The target is the Acyl-CoA hydrolase from Pseudomonadota, shown here as a sequence that may be one domain of the protein: MVETSLVKSQGALVMRTIAMPADTNANGDIFGGWILSQMDLGGGIIAKKTANTRTTTIAIDSLTFLNPVHVGDTVSCYAQVAHIGRTSMKINVEVWVYRHLSDEDLLVTKGVFTYVSIGENGRPTPVKRTQNES

The binder is a nanobody, numbered sequentially along the chain shown, and its starting sequence is: QVKLQQSGGGLVQPGGSLRLSCAASESIGDRDMFGWYRQAPGNQRELVATIINEDSTHYADSVKGRFTISRDNAKNTVYLQMNNLEPGDTAVYYCNLFYEVSDGRFRVYWGQGTQVTVSS

Backbone model:
């Protein structure tokens, strides 16, 4: 079964750019580390907003690559909070491309990025919100 | 559990060079990725460069042609050679590692940070 993402599940746009030749690997595919780094930085924006602290990435799970990125694609990264734990946050991060030549929107990759809220002492600290006495 | 130990950095005049190092405590495989990031006071952390292997590197536009990322697999170490340094390169530099534990699953480790200061 081909998984289809709903528009609401994409989350906040955290990055948009055009894929350039200098971003390609030896096979001409725009990957791998650059995209992961952008997903991490983008998810980090959402994590910091959620925790209102310094945060750091500790894990990526369920990373799935569905389509390649080609030179000239418009690359967009979306991030959305999936779960808030005691000191951690799981952020769903997706990368989509618009392929101009074929007029297609394609999901490139998605994954679950885990961030930890970091206190002033450098250790994990509870994710706090100003809603309650927490 | 992988630990990243950074070294290098310091004070240098504009136009000078520095080499940063980041050593991992474990063997690092072909699909694992090192990255260098930097954060100046009052700014968000930004990507500087990434490497999986010699053919899979990426550089921020602001450092292309001046910085080179490289990897020594025998030493499990990533380097950032920084040439023609400018005051705008002043920042705390962090390395990280995306370490693949199984297909589609990574653990992410960060170095402790090192200060680079470029001033006359």
């Amino acid at each position: 079964m081909v998984e289809t993402s709903l528009v609401k599940s994409q989350g906040a746009l955290v990055m948009r750019t055009i894929a350039m030749p200098a971003d390609t690997n030896a096979n001409g595919d725009i990957f791998g580390g650059w995209i992961l780094s952008q997903m991490d930085l983008g998810g980090g924006i959402i994590a910091k907003k959620t925790a209102n602290t310094r945060t750091t990435t500790i894990a990526i799970d369920s990373l799935t690559f569905l389509n390649p990125v080609h030179v000239g694609d418009t690359v967009s990264c979306y991030a959305q909070v999936a779960h808030i734990g005691r000191t951690s946050m799981k952020i769903n991060v997706e990368v989509w491309v618009y392929r101009h030549l074929s007029d297609e929107d394609l999901l490139v990759t998605k994954g679950v990025f885990t961030y930890v809220s970091i206190g002033e002492n450098g250790r994990p600290t509870p994710v706090k919100r100003t809603q309650n006495e927490s | 559990q992988v630990k990243l130990q950074q070294s290098g950095g310091g004070l240098v005049q504009p136009g000078g060079s520095l080499r940063l190092s980041c050593a991992a405590s474990e063997s690092i495989g072909d699909r694992d990725m090192f990255g260098w990031y930097r954060q100046a006071p009052g700014n968000q952390r930004e990507l500087v460069a990434t490497i999986i292997n010699e053919d899979s590197t990426h550089y921020a536009d602001s450092v292309k042609g001046r910085f080179t990322i490289s990897r020594d697999n025998a030493k499990n170490t990533v380097y950032l050679q920084m040439n023609n340094l400018e005051p705008g390169d002043t920042a705390v530099y962090y390395c990280n590692l995306f370490y693949e534990v199984s297909d589609g699953r990574f653990r992410v480790y960060w170095g402790q940070g090192t200060q680079v200061t470029v001033s006359s």

Every structure and every binding outcome described here is a computational estimate drawn from predicted interfaces, and none has been measured in a laboratory.

Trial 1 makes two mutations in the third CDR loop of the starting design, G to R at position 104 and R to M at position 107. Together they appear strongly detrimental to predicted binding, and the starting design remains the incumbent. In that design, the binder's G104 forms backbone-to-backbone H-bonds with the target's S62 and L63, while the binder's R107 lies against the target's A59. With both mutations in place the model no longer settles on a reliable pose, so the new contacts cannot be read. One likely contributor is size: arginine puts a long, charged side chain where glycine has none. The two changes were made together, however, so the loss cannot be assigned to either.

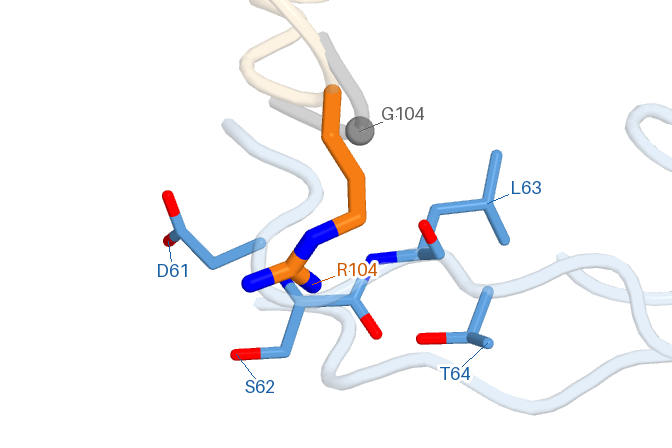
G to R at position 104 laid onto the earlier design's pose, near the target's D61, S62, L63 and T64, with the old side chain in gray, the new one in orange and the target's residues in blue. Only one of the repeated predictions is pictured each time, with dashes for its possible hydrogen bonds; the text counts only contacts that most of the models share.

Trial 2 makes one mutation in the second CDR loop, H to Y at position 58. As a result of this mutation, predicted affinity increases, and Y58 is carried forward in a new incumbent. The binder's H58 had H-bonds to the target's D23 and W34 and also packed against W34. Y58 keeps the packing on W34, ring against ring, but neither H-bond appears in the new model. On contacts alone the change looks like a loss, so they do not explain the predicted gain.

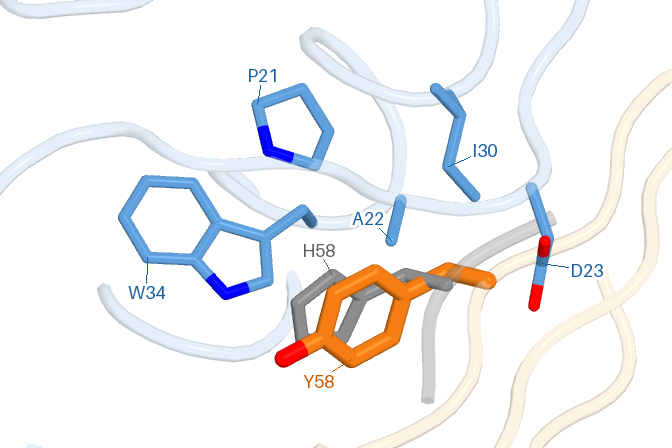
H to Y at position 58, with the target's P21, A22, D23, I30 and W34.

Trial 3 combines Y to R at position 59, in the second CDR loop, with G to A at position 104, in the third. The pair: a worse binder, by prediction, and the incumbent with Y58 stands. The binder's Y59 has no lasting contact with the target, and R59 makes only a marginal one with D23. At position 104, alanine keeps the backbone H-bond with the target's L63 and adds packing on that residue, but the backbone H-bond with S62 is gone. The binder's R107 also comes to rest on A59. The missing S62 bond may account for part of the predicted loss, though the trial does not separate the two mutations.

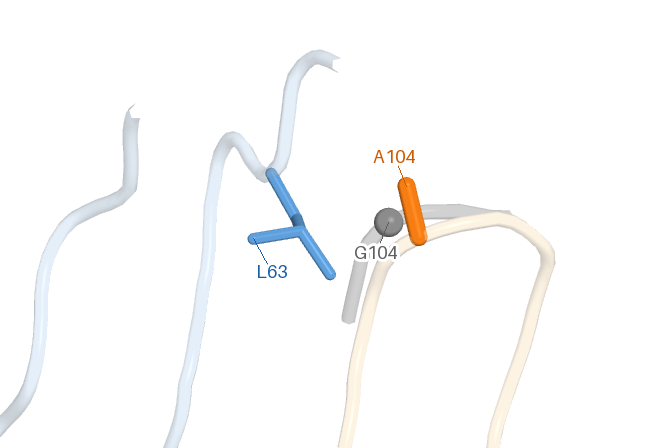
G to A at position 104, beside the target's L63.

Trial 4 pairs M to F at position 33, in the first CDR loop, with F to D at position 106, in the third. The verdict on this pair is greatly reduced predicted binding, and the incumbent is unchanged. Before the mutations, the binder's M33 packs on the target's G33, and the binder's F106 packs on L36, I60 and L63 while its backbone H-bonds with I60. Afterward the model offers no trustworthy pose. Aspartate is the more obvious suspect, since it places a negative charge where a greasy ring had met three greasy residues, but F33 was never tested apart from it.

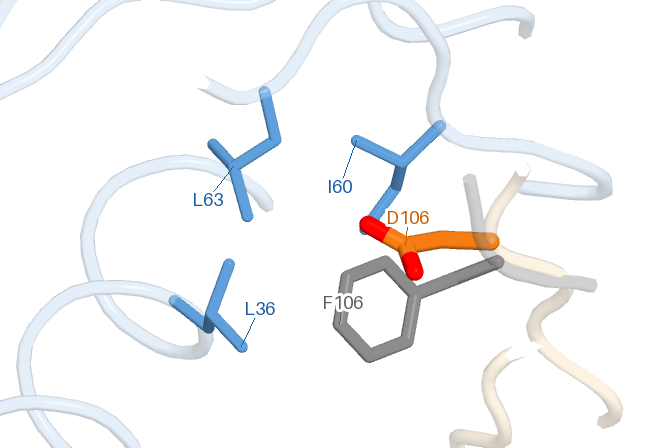
F to D at position 106 laid onto the earlier design's pose, with the target's L36, I60 and L63.

Trial 5 makes two mutations in the third CDR loop, F to Y at position 98 and R to K at position 105. Together they appear beneficial to predicted binding, and both join Y58 in the new incumbent. The binder's F98 packs on the target's L36, D40 and I60; Y98 keeps all three contacts and adds an H-bond to D40. At position 105, arginine's salt bridge with the target's D61 gives way to packing of lysine against the same residue, so a positive charge still faces a negative one. The binder's F106 loses its contact with L36. The new bond to D40 is a plausible source of the gain, but K105 arrived at the same time and may share in it.

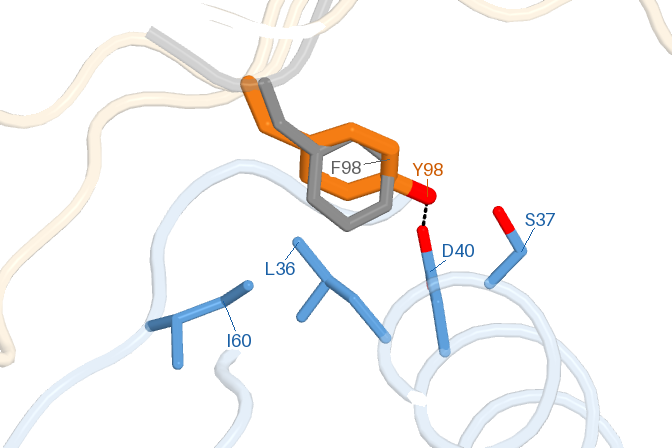
F to Y at position 98, with the target's L36, S37, D40 and I60.

Trial 6 takes one of those positions back, with Y to F at position 98, while K105 stays. As a result of this mutation, predicted affinity decreases sharply, and Y98 remains in the incumbent. F98 still packs on the target's L36, D40 and I60, but the H-bond to D40 disappears, and the whole pose shifts. The two side chains differ by a single hydroxyl group, so the lost polar contact is the natural explanation, although the shift means that other parts of the interface may also contribute.

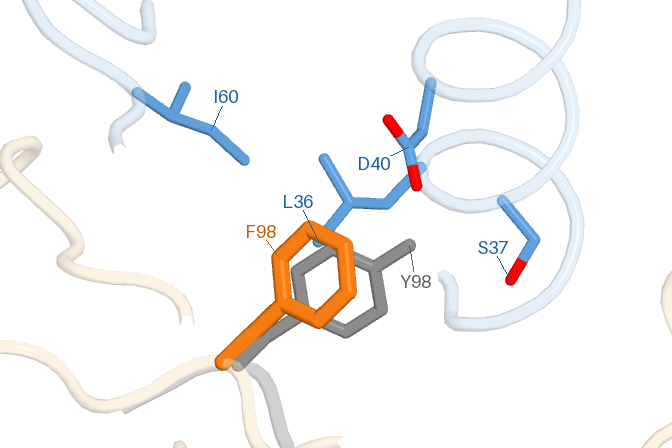
Y to F at position 98, with the target's L36, S37, D40 and I60.

Trial 7 joins Y to H at position 58, which restores the starting residue, with E to R at position 100 in the third CDR loop. The pair: a better binder, by prediction, and both H58 and R100 are carried forward beside Y98 and K105. In the incumbent, Y58 packs on the target's W34 and H-bonds to it. H58 gives up that bond, gains one to D23, and packs on both F31 and W34. Position 100 has no lasting contact either before or after. Even so, replacing a negative charge with a positive one may suit a target surface that presents the acids D23, D40 and D61. Histidine is hard to credit by itself, because the opposite exchange was also predicted to help in trial 2, in a different background.

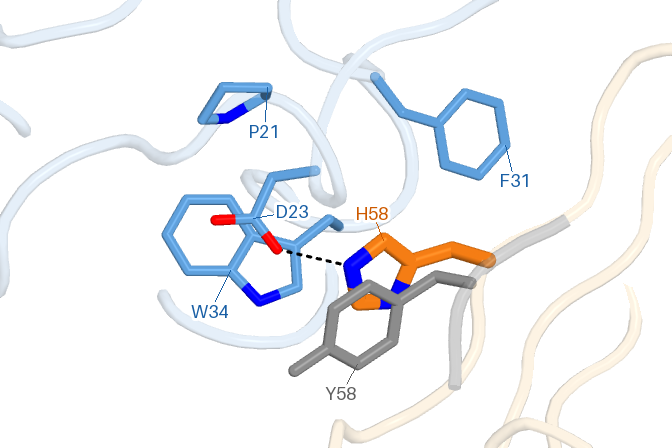
Y to H at position 58, with the target's P21, D23, F31 and W34.

Trial 8 tests Y to F at position 98 together with F to Y at position 106. The verdict on this pair is essentially unchanged predicted binding, and the incumbent is kept. F98 again lacks the H-bond to the target's D40 while keeping its packing on L36, D40 and I60. Y106 retains the backbone H-bond with I60 and the packing on I60 and L63, and it also reaches L36. That extra contact may offset the bond lost at position 98. The result tempers trial 6: phenylalanine at 98 is not costly in every setting.

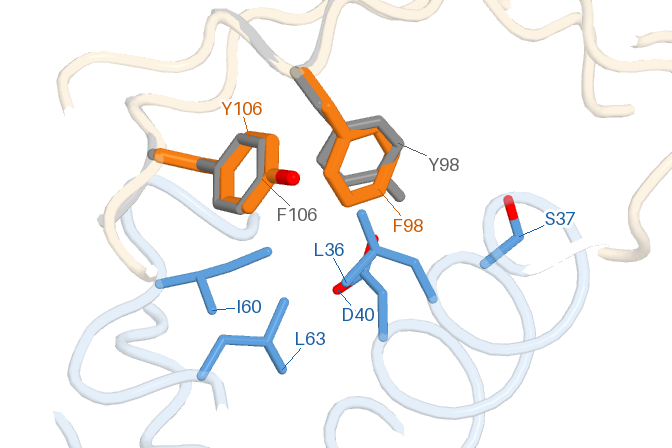
Y to F at position 98 and F to Y at position 106, with the target's L36, S37, D40, I60 and L63.

Trial 9 combines neighboring mutations, G to N at position 104 and K to S at position 105. Together they appear severely detrimental to predicted binding, and the incumbent holds its place. There, the binder's G104 has its backbone H-bonds with the target's S62 and L63, and K105 forms a salt bridge with D61. In the new model the pose shifts: N104 packs on G44 and H-bonds to T55 instead, and S105 has no lasting contact. Serine carries no charge, so it cannot replace the salt bridge to D61, which probably matters here, but this trial alone does not clear N104.

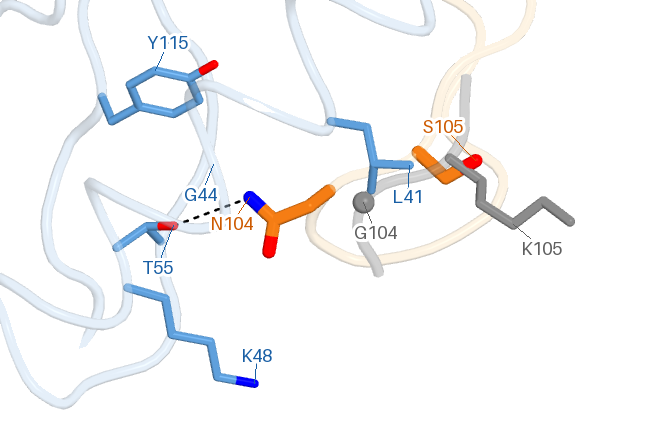
G to N at position 104 and K to S at position 105, with the old binder laid onto the new pose and the target's L41, G44, K48, T55 and Y115.

Trial 10 tries G to N at position 104 again, now with N to A at position 96, also in the third CDR loop. As a result of these mutations, predicted affinity holds about level, and the incumbent stays. The binder's N96 had only a glancing contact with the target's D40, and A96 has none. N104 keeps both backbone H-bonds, with S62 and L63, and packs on the same two residues, while the binder's T50 gains packing on G33. Asparagine is much smaller than arginine, which may be why the loop can keep its backbone pairing. With K105 intact, N104 is tolerated, which shifts suspicion for trial 9 toward S105.

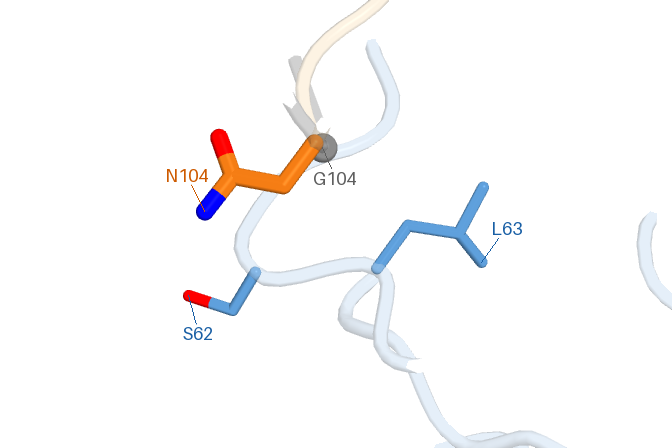
G to N at position 104, with the target's S62 and L63.

Trial 11 pairs S to N at position 56, in the second CDR loop, with F to W at position 106. The pair: no real change in predicted binding, and the incumbent continues. The binder's S56 packs on the target's F31, a contact that N56 does not keep. W106 preserves everything F106 had, namely the backbone H-bond with I60 and the packing on I60 and L63. Tryptophan is also a large aromatic side chain, so it can plausibly do the same work.

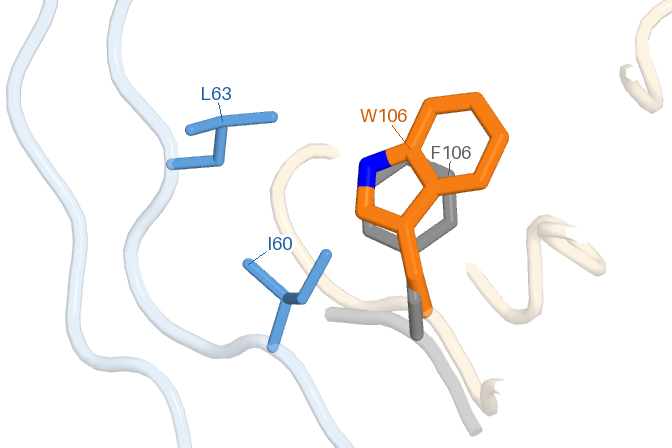
F to W at position 106, with the target's I60 and L63.

Trial 12 makes one mutation, Y to G at position 98. The verdict on this mutation is greatly reduced predicted binding, and Y98 stays in the incumbent. Y98 packs on the target's L36, D40 and I60 and H-bonds to D40; with G98, the model gives no pose that can be relied on. Glycine has no side chain to supply either the ring or the polar group, which probably explains the loss.

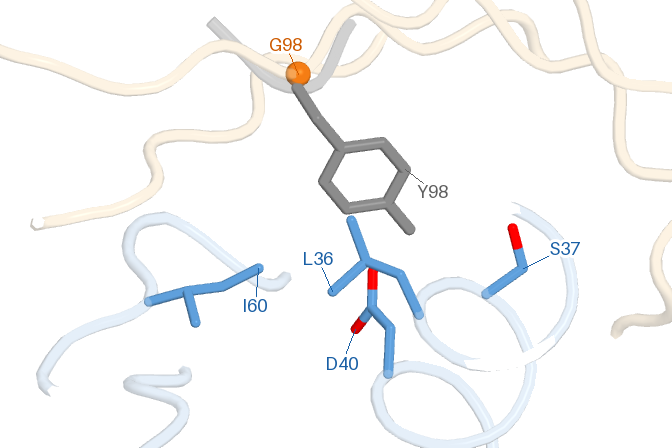
Y to G at position 98 laid onto the earlier design's pose, with the target's L36, S37, D40 and I60.

Trial 13 combines K to S at position 105 with F to W at position 106. Together they appear highly detrimental to predicted binding, and the incumbent is retained. S105 loses the salt bridge and the packing on the target's D61. The binder adopts a different pose, in which W106 packs on L36, S37, D40 and I60 and H-bonds to D40, but its backbone H-bond with I60 is absent. Since W106 was tolerated in trial 11 beside K105, the loss of positive charge opposite D61 is the likelier cause. Serine at 105 was never tested alone, so this remains an inference.

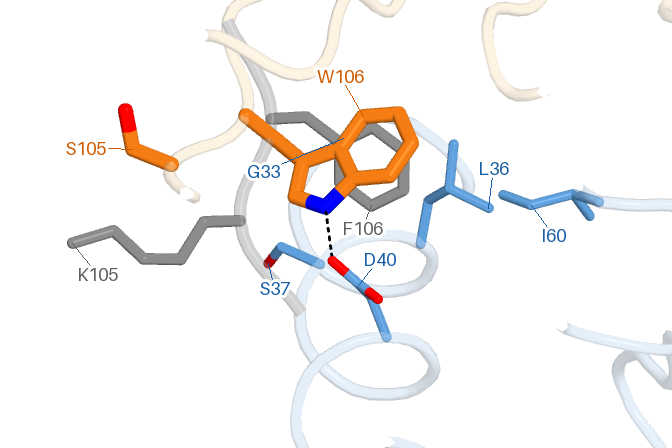
K to S at position 105 and F to W at position 106, with the old binder laid onto the new pose and the target's G33, L36, S37, D40 and I60.

Trial 14 isolates S to N at position 56. As a result of this mutation, predicted affinity stays about the same, and S56 remains. The contact between the binder's S56 and the target's F31 is lost, as it was in trial 11, and nothing listed replaces it. That contact probably contributes little.

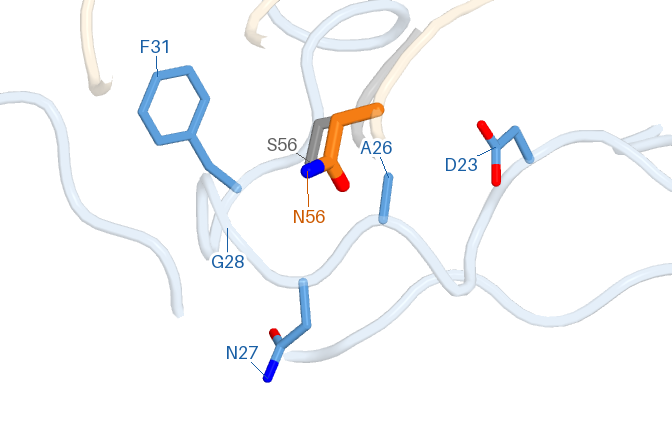
S to N at position 56, with the target's D23, A26, N27, G28 and F31.

Trial 15 places S to W at position 56 alongside F to Y at position 106. The pair: no appreciable change in predicted binding, and the incumbent is kept. W56 still packs on the target's F31, and Y106 keeps the backbone H-bond with I60 and the packing on I60 and L63. The binder's M33 gains a contact with L36. A much larger aromatic side chain at 56 brings no visible advantage, while tyrosine at 106 again seems able to stand in for phenylalanine.

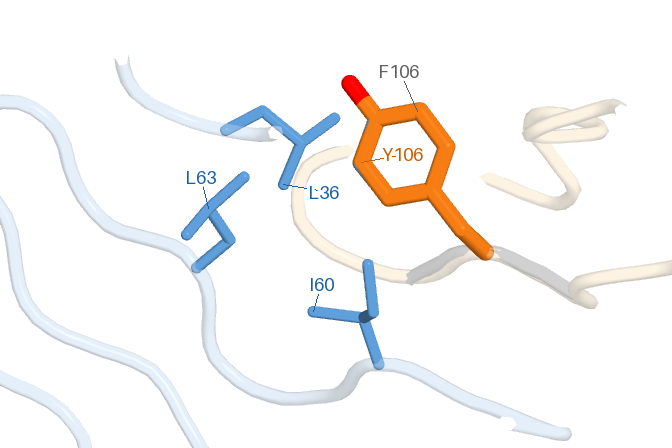
F to Y at position 106, with the target's L36, I60 and L63.

Trial 16 tests S to D at position 56. The verdict on this mutation is practically unchanged predicted binding, so S56 stays. D56 still packs on the target's F31, and the binder's H58 adds packing on D23. Adding a negative charge here makes little predicted difference, in keeping with a position that contributes only weakly.

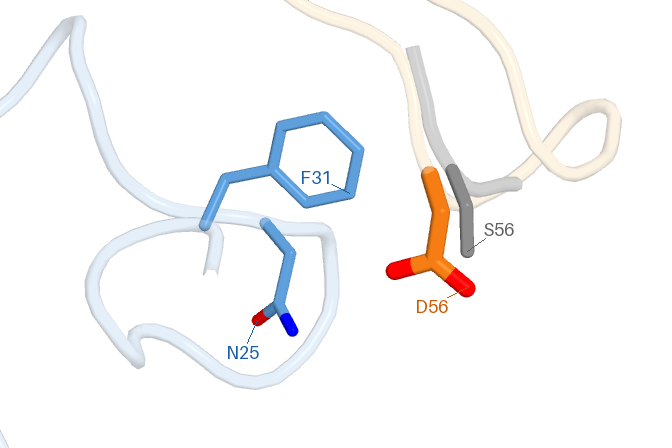
S to D at position 56, with the target's N25 and F31.

The best design overall is therefore the incumbent set in trial 7. It differs from the start by Y98, R100 and K105, with H58 back to its original identity, and its predicted binding is far better than that of the starting design: QVKLQQSGGGLVQPGGSLRLSCAASESIGDRDMFGWYRQAPGNQRELVATIINEDSTHYADSVKGRFTISRDNAKNTVYLQMNNLEPGDTAVYYCNLYYRVSDGKFRVYWGQGTQVTVSS

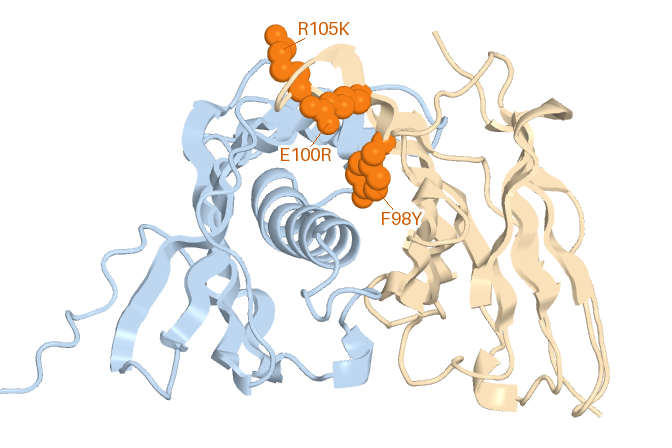
The whole final complex, with the target in pale blue, the binder in pale orange and the side chains that differ from the start as orange spheres.

What this target wants, as far as the predictions show, is a third CDR loop that combines aromatic rings, a positive charge and an undisturbed backbone. At position 98 they favor tyrosine, whose ring meets the target's L36, D40 and I60 and whose polar group bonds to D40. Phenylalanine there is predicted to be costly alone but tolerated beside Y106, and glycine is strongly disfavored. At 106 they favor a large aromatic side chain against I60 and L63: phenylalanine serves, and tyrosine and tryptophan held level in some combinations. Aspartate there is best avoided, though it was tested only together with F33.

Position 105 calls for a positive side chain facing the target's D61. Both trials that put serine there fared far worse, each alongside another mutation. At 104, what seems to matter is keeping the backbone H-bonds with S62 and L63. Glycine and asparagine can both do so, while the trials with alanine and arginine went badly, again in company. Position 58 accepts histidine or tyrosine against W34, with no settled preference. Position 56 tolerates asparagine and aspartate, so it offers little to gain. The positive charge at 100 came with a predicted improvement, but its own share is unknown. The binder's V108, which pairs with the target's I58 through its backbone and packs on T57 through I60, was never varied, so the safest course is to leave it alone.